A phenylalanine on a helix, flanked by lysines, is the landmark of this site on an HxlR-family transcriptional regulator from Campylobacterales. The binder is a nanobody of 118 residues, numbered sequentially along its chain.

Target sequence: MIKFNNKEYSSSSEIFFDIFNDRLKLMIIWYLKNSTLRFKELFEYLQPITKKTLTIKLKELEQLNLIHRKAFADVPPKVEYSLTEYGNNLKPVIDEILIWSQTYAKTFGETISEDLK

Starting nanobody: QVQLVESGGGLVQAGGSLRLSCAASRSVSNIIVMGWYRQAPGKQRELVADIISEGITFYADSVKGRFTIARDNAKNTAYLQMNSLKPEDTAVYYCNAEGDSKEVPNLWGQGTQVTVSS

Here is the predicted structure of the unmutated complex.
Amino acid sequence: MIKFNNKEYSSSSEIFFDIFNDRLKLMIIWYLKNSTLRFKELFEYLQPITKKTLTIKLKELEQLNLIHRKAFADVPPKVEYSLTEYGNNLKPVIDEILIWSQTYAKTFGETISEDLK
Amino acid sequence: QVQLVESGGGLVQAGGSLRLSCAASRSVSNIIVMGWYRQAPGKQRELVADIISEGITFYADSVKGRFTIARDNAKNTAYLQMNSLKPEDTAVYYCNAEGDSKEVPNLWGQGTQVTVSS
């Protein structure tokens, strides 16, 4: 039995699925894996995400100590995001998910033209 | 229950200025995005400017450098300073607010006419 974030878990792996209950937080970490990015850059990469949803997900990741937020007093104002040490520890996990998914898709999926029909 | 109260529209000559304001009708928490859209007759509604709770601003290219958006989070109020107005800016301006509560899911004001004469 593990207590985390005012919840009790019978397995530590349940913590991972609670944190990453949708793909958006993992995608943010993936885009930050080699780069410090601004809000507007993440917004563009993650389309069709809304500004509201991106703001919520970034706040959740910051509260979980997975990303750093740095605000600048520039004109216009600028906010940058980067991974913490714990955020960086997820890179190998994401890489293995992608490797598995590529193999699975080759076996059971069909490649469809990326151009519109 | 929560309404957006808009003010500041009107008639102005080209090159003039107007300041729009938009306030929540009562105190609410967790308004994340506030901004303005505009709609001219026969055209689709378009984003003019918005600002998120962290202060990051977004502007349509057509207004960049002329319009400035700001918000006062304590008052749940946004302001749009519109300078160097052009006849092309003539439209109904609608305030919009989005939040993560059922009280502020996606709220729209009733619209404020801005008319810029040549």

Nothing here is measured in a laboratory: all structures and binding effects are computational predictions.

At the start, the nanobody's CDR2 loop does most of the touching. Its I52, I56 and F58 gather around target F39, while its D50 and E54 form salt bridges with target K51 and R69. From CDR1, I32 and V33 lie against target K52. Each candidate changes the baseline, the best design so far, and is compared with it.

## Candidate 1: G55T

Problem: What is the predicted verdict on G55T, in CDR2?

Solution: Strongly detrimental. Binder G55 only grazes target P77, yet with threonine there the model finds no reliable way to dock the nanobody. Glycine permits backbone turns that other residues resist, so the loop may depend on it for shape.

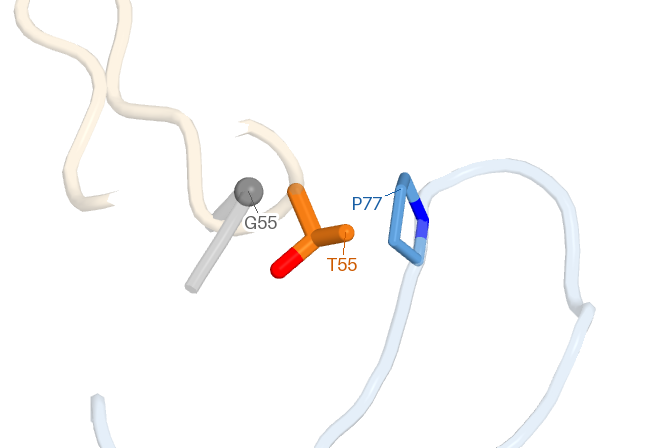
G55T overlaid on the baseline pose near target P77, with the old residue gray, the new one orange and target residues blue. Dashes in these pictures mark polar contacts in a single prediction; the description keeps to bonds found in a majority of the models.

## Candidate 2: T57A and P105L

Problem: Would you expect T57A in CDR2, together with P105L in CDR3, to help the binder engage the target?

Solution: Yes, the pair is predicted to help, and both changes enter the baseline. Binder A57 keeps the hydrogen bond that T57 makes to target K40, which uses the backbone and needs no hydroxyl. Binder L105, like the proline it replaces, just brushes target K52. These contacts do not explain the gain, and neither change can be credited alone.

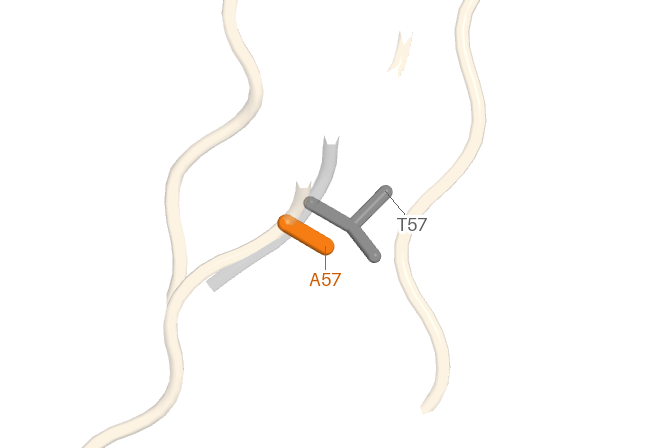
T57A, with no target residue close enough to be drawn.

## Candidate 3: I32V and I56S

Problem: In which direction do I32V in CDR1 and I56S in CDR2 push predicted binding?

Solution: Sharply downward. In the baseline, binder I32 rests on target K52, T55 and I56, while the binder's own I56 sits against target F39, K40 and V79. The candidate has no dependable docked position. Both changes remove nonpolar surface, which plausibly weakens the packing, but their shares cannot be separated.

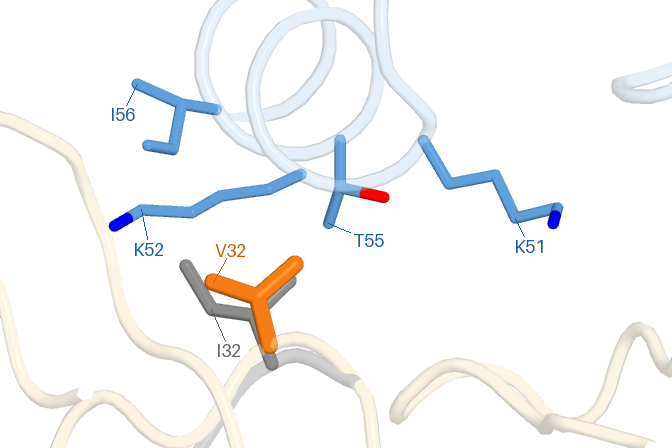
I32V overlaid on the baseline pose, with target K51, K52, T55 and I56.

## Candidate 4: G55E

Problem: Is the G55E candidate predicted to be a poorer binder than the baseline?

Solution: Yes, a much poorer one. The light touch of binder G55 on target P77 gives way to a complex the model cannot settle. A negative charge might seem suited to this basic surface, but it apparently cannot make up for losing glycine's small size or flexibility.

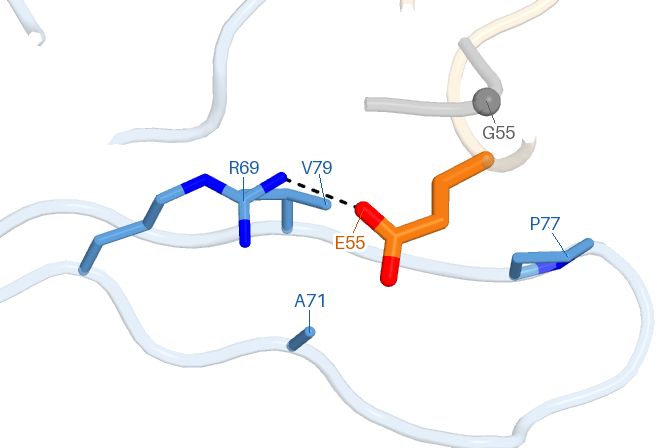
G55E with target R69, A71, P77 and V79.

## Candidate 5: E54D

Problem: In the computational model, does E54D in CDR2 tighten or loosen the complex?

Solution: It tightens the modelled complex, and the change is kept. Binder E54 forms a salt bridge with target R69, on a strand. D54 preserves that bridge and also nestles against target V79. Aspartate carries the same charge on a side chain one carbon shorter, which may allow a closer fit with less motion to freeze on binding.

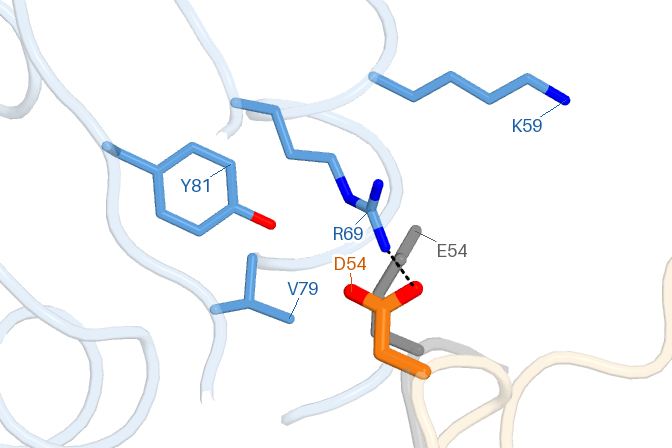
E54D with target K59, R69, V79 and Y81.

## Candidate 6: I56S and D100L

Problem: Would I56S in CDR2 and D100L in CDR3 leave the nanobody binding any differently from the baseline?

Solution: Yes, far more weakly, by prediction. Beforehand, binder I56 covers target F39, K40 and V79, and binder D100 skims target I56. Afterward, no convincing arrangement emerges. Small, polar serine is a poor substitute for isoleucine against a nonpolar patch, making I56S a suspect here and in candidate 3, although it is never tested alone.

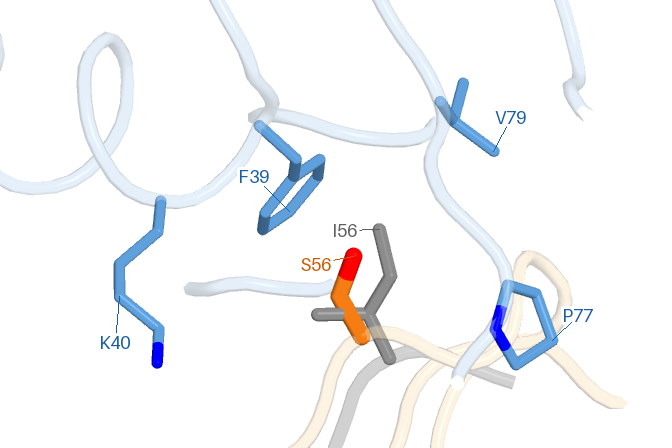
I56S with target F39, K40, P77 and V79.

## Candidate 7: I32W and G55Y

Problem: What is the computed verdict on I32W in CDR1 combined with G55Y in CDR2?

Solution: Highly detrimental. Binder I32 fits against target K52, T55 and I56, and binder G55 lies at the edge of target P77. With large aromatic rings at both positions, the docking becomes uncertain. Tryptophan may crowd the target helix, but replacing G55 could account for the whole loss.

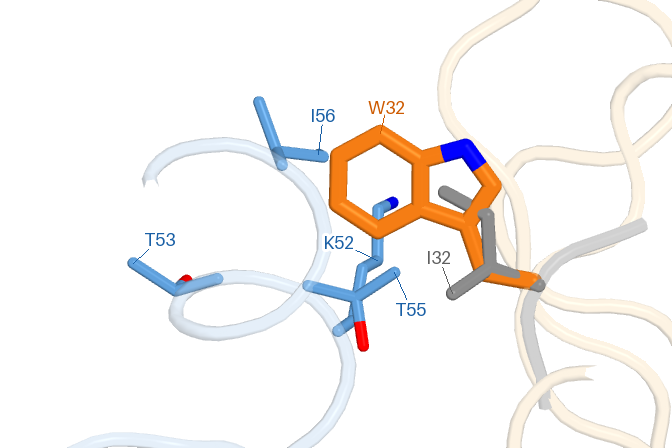
I32W overlaid on the baseline pose, with target K52, T53, T55 and I56.

## Candidate 8: I52T

Problem: Would you expect I52T, in CDR2, to help the binder engage the target?

Solution: No, it is predicted to hinder engagement, so isoleucine stays. Binder residue 52 leans on target F39 both before and after the change. Threonine is branched like isoleucine but smaller and more polar, so it probably makes a poorer partner for the aromatic ring even though the contact survives.

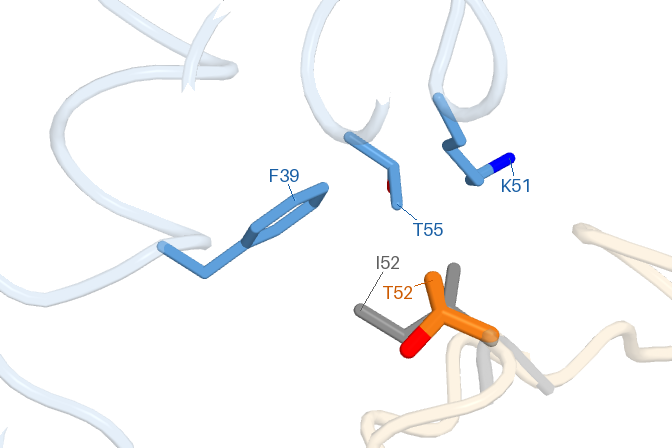
I52T with target F39, K51 and T55.

## Candidate 9: S53D

Problem: In which direction does S53D, in CDR2, push predicted binding?

Solution: Upward, and D53 joins the baseline. Binder S53 has no lasting contact with the target, whereas aspartate forms a salt bridge with target K59, on a helix. The gain likely comes from giving that positive charge a partner, using a position that previously contributes little directly.

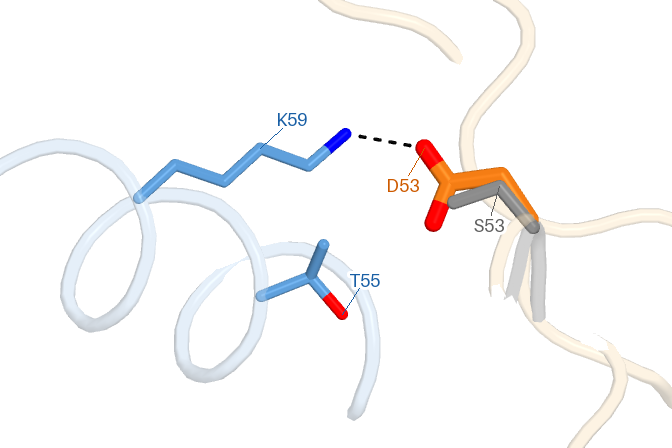
S53D with target T55 and K59.

## Candidate 10: G55R

Problem: Is the G55R candidate a poorer binder than the baseline in the model?

Solution: Yes, its predicted binding is far poorer. Binder G55 makes only glancing contact with target P77, and arginine leaves the nanobody without a trustworthy placement. Neutral, negative and positive replacements all fare badly here, which points to limited room or backbone shape more than to charge.

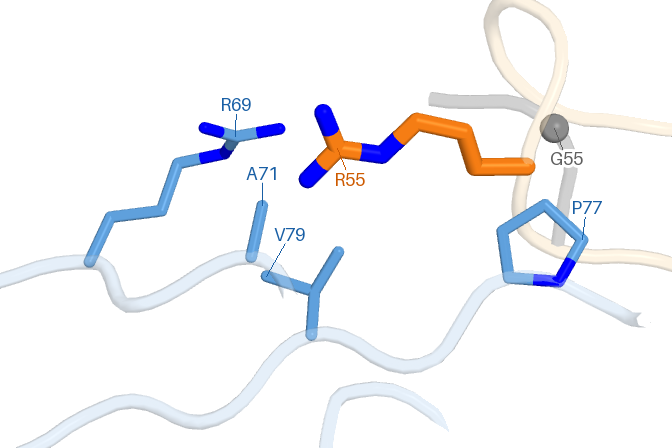
G55R overlaid on the baseline pose, with target R69, A71, P77 and V79.

## Candidate 11: G55V and D100I

Problem: In the computational model, do G55V in CDR2 and D100I in CDR3 tighten or loosen the complex?

Solution: They loosen the modelled complex greatly. In the current baseline, binder D100 rests against target I56, and binder G55 still grazes target P77. The candidate yields no credible complex. Isoleucine looks like a natural neighbour for another isoleucine, but any effect it has cannot be separated from the loss of glycine.

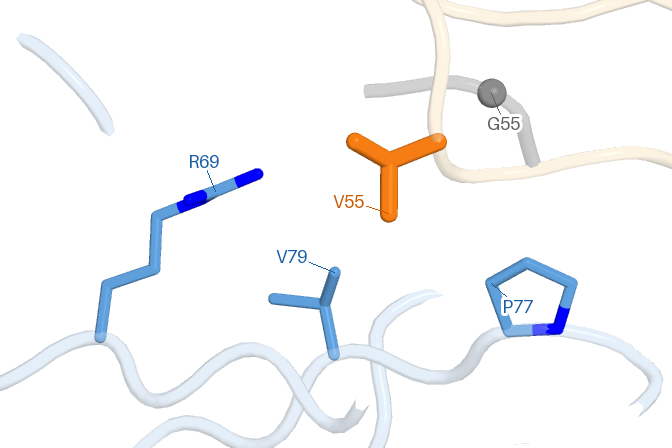
G55V with target R69, P77 and V79.

## Candidate 12: D50H and G99E

Problem: Would D50H in CDR2 and G99E in CDR3 leave the nanobody binding any differently from the baseline?

Solution: Yes, it is expected to bind much more weakly. Binder D50 lies against target K51 and forms a salt bridge with it, while the backbone of binder G99 hydrogen-bonds to target K52. With both replaced, the model cannot place the nanobody with confidence. Histidine lacks the negative charge that complements lysine, though this pair does not isolate that effect.

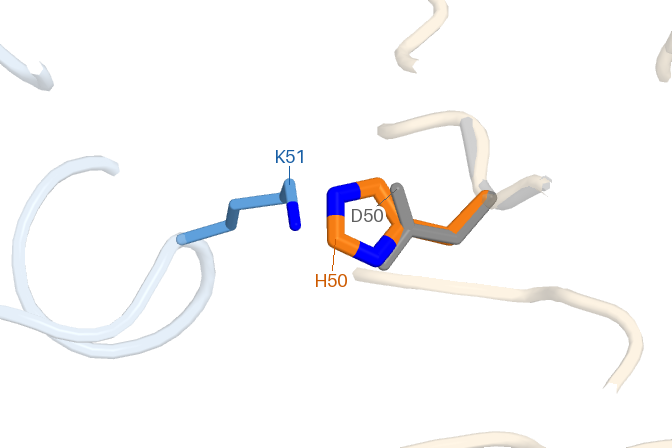
D50H overlaid on the baseline pose, with target K51.

## Candidate 13: D50Y

Problem: What is the predicted verdict on D50Y, in CDR2?

Solution: Severely detrimental. This change alone trades the close, charged pairing of binder D50 and target K51 for an unresolved binding mode. Tyrosine, like histidine, removes the carboxylate and adds a ring. The position therefore seems to need a small acid, although lost charge and added bulk may both contribute.

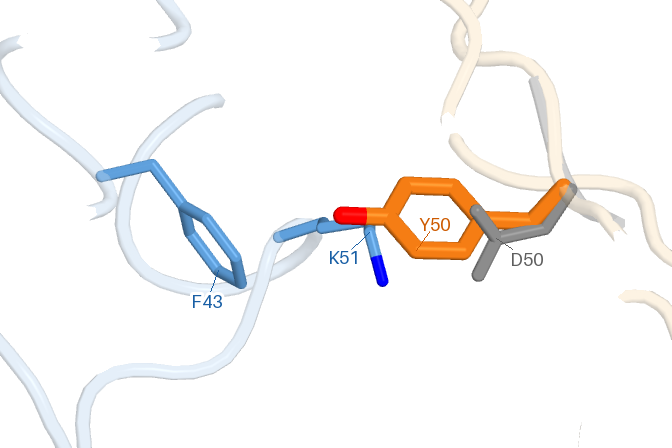
D50Y overlaid on the baseline pose, with target F43 and K51.

## Candidate 14: D54W

Problem: Would you expect D54W, in CDR2, to help the binder engage the target?

Solution: No, it is predicted to hinder engagement badly. Binder D54 bridges to target R69 and touches V79. Tryptophan spreads across target F39, T55, L58, K59, R69 and Y81, but gives up the salt bridge and the V79 contact. Touching more of the target evidently does not compensate. Since both acids fare better here, a compact negative charge seems more valuable than coverage.

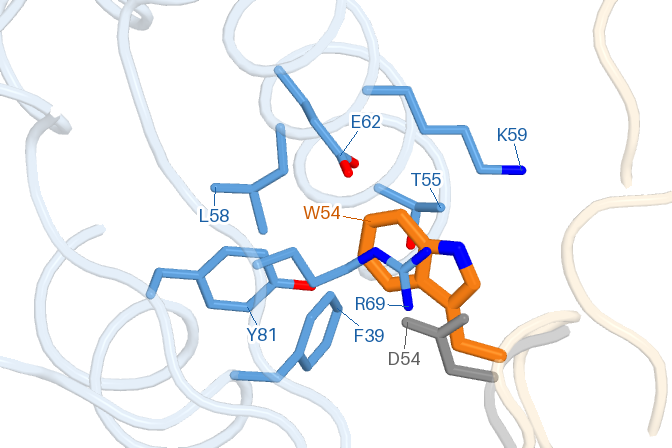
D54W with target F39, T55, L58, K59, E62, R69 and Y81.

## Candidate 15: D53S and G55R

Problem: In which direction do D53S and G55R, both in CDR2, push predicted binding?

Solution: Steeply downward. D53S removes the acid that pairs with target K59, while G55R puts a long side chain where glycine just reaches target P77. No reliable docking remains. G55R does similar damage alone, so this result says little more about position 53.

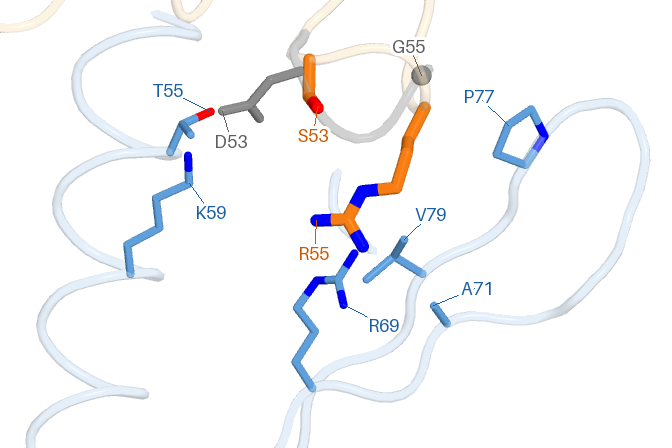
D53S and G55R overlaid on the baseline pose, with target T55, K59, R69, A71, P77 and V79.

## Candidate 16: G99E

Problem: Is the candidate carrying only G99E, in CDR3, predicted to be a poorer binder than the baseline?

Solution: Yes, a poorer binder, and glycine stays. The backbone hydrogen bond from binder residue 99 to target K52 survives, but its surroundings shift. Binder I52 gains contact with target K51, while binder I32 loses contact with target I56 and binder L105 loses a backbone hydrogen bond to target K52. The added side chain may be nudging the neighbouring loops out of place.

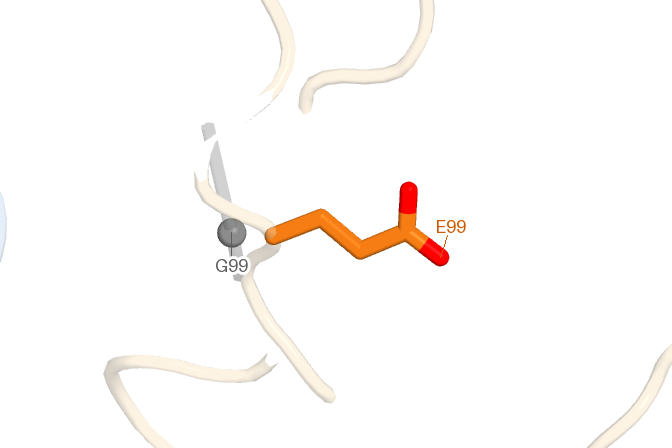
G99E, with no target residue close enough to be drawn.

## The resulting design

The best design is candidate 9, which carries S53D, E54D, T57A and P105L. Its predicted binding is far better than that of the starting nanobody, and its modelled interface is moderately confident.

Final nanobody: QVQLVESGGGLVQAGGSLRLSCAASRSVSNIIVMGWYRQAPGKQRELVADIIDDGIAFYADSVKGRFTIARDNAKNTAYLQMNSLKPEDTAVYYCNAEGDSKEVLNLWGQGTQVTVSS

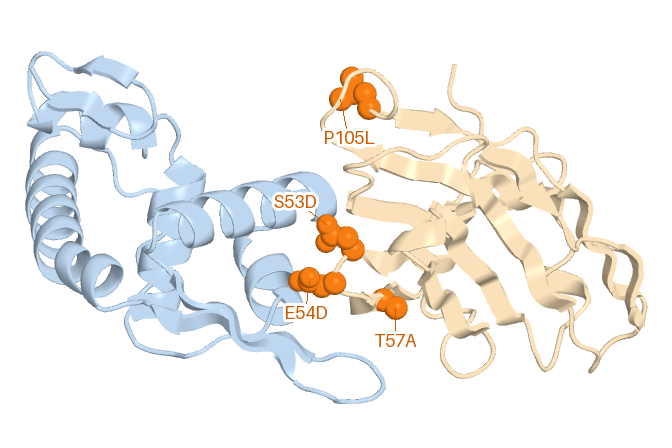
The whole final complex, with the target pale blue, the binder pale orange and side chains that differ from the start shown as orange spheres.

## What this target wants

The predictions favor short acids facing the target's basic residues: binder D50 for K51, D53 for K59 and D54 for R69. They also favor a nonpolar cluster of binder I52, I56 and F58 around target F39, with binder I32 and V33 against the helix bearing target K52. Of these nonpolar positions, only I52 is tested alone.

Backbone hydrogen bonds complete the modelled interface, from binder A57 to target K40 and from binder G99 and L105 to target K52. A57 and L105 are supported only as a pair.

The predictions argue against bulky rings in place of the acids at binder positions 50 and 54, against smaller polar residues in the cluster around target F39, and against glutamate at binder position 99. Most consistently, they favor keeping binder G55: it hardly touches the target, yet every candidate that replaces it is predicted to bind far worse.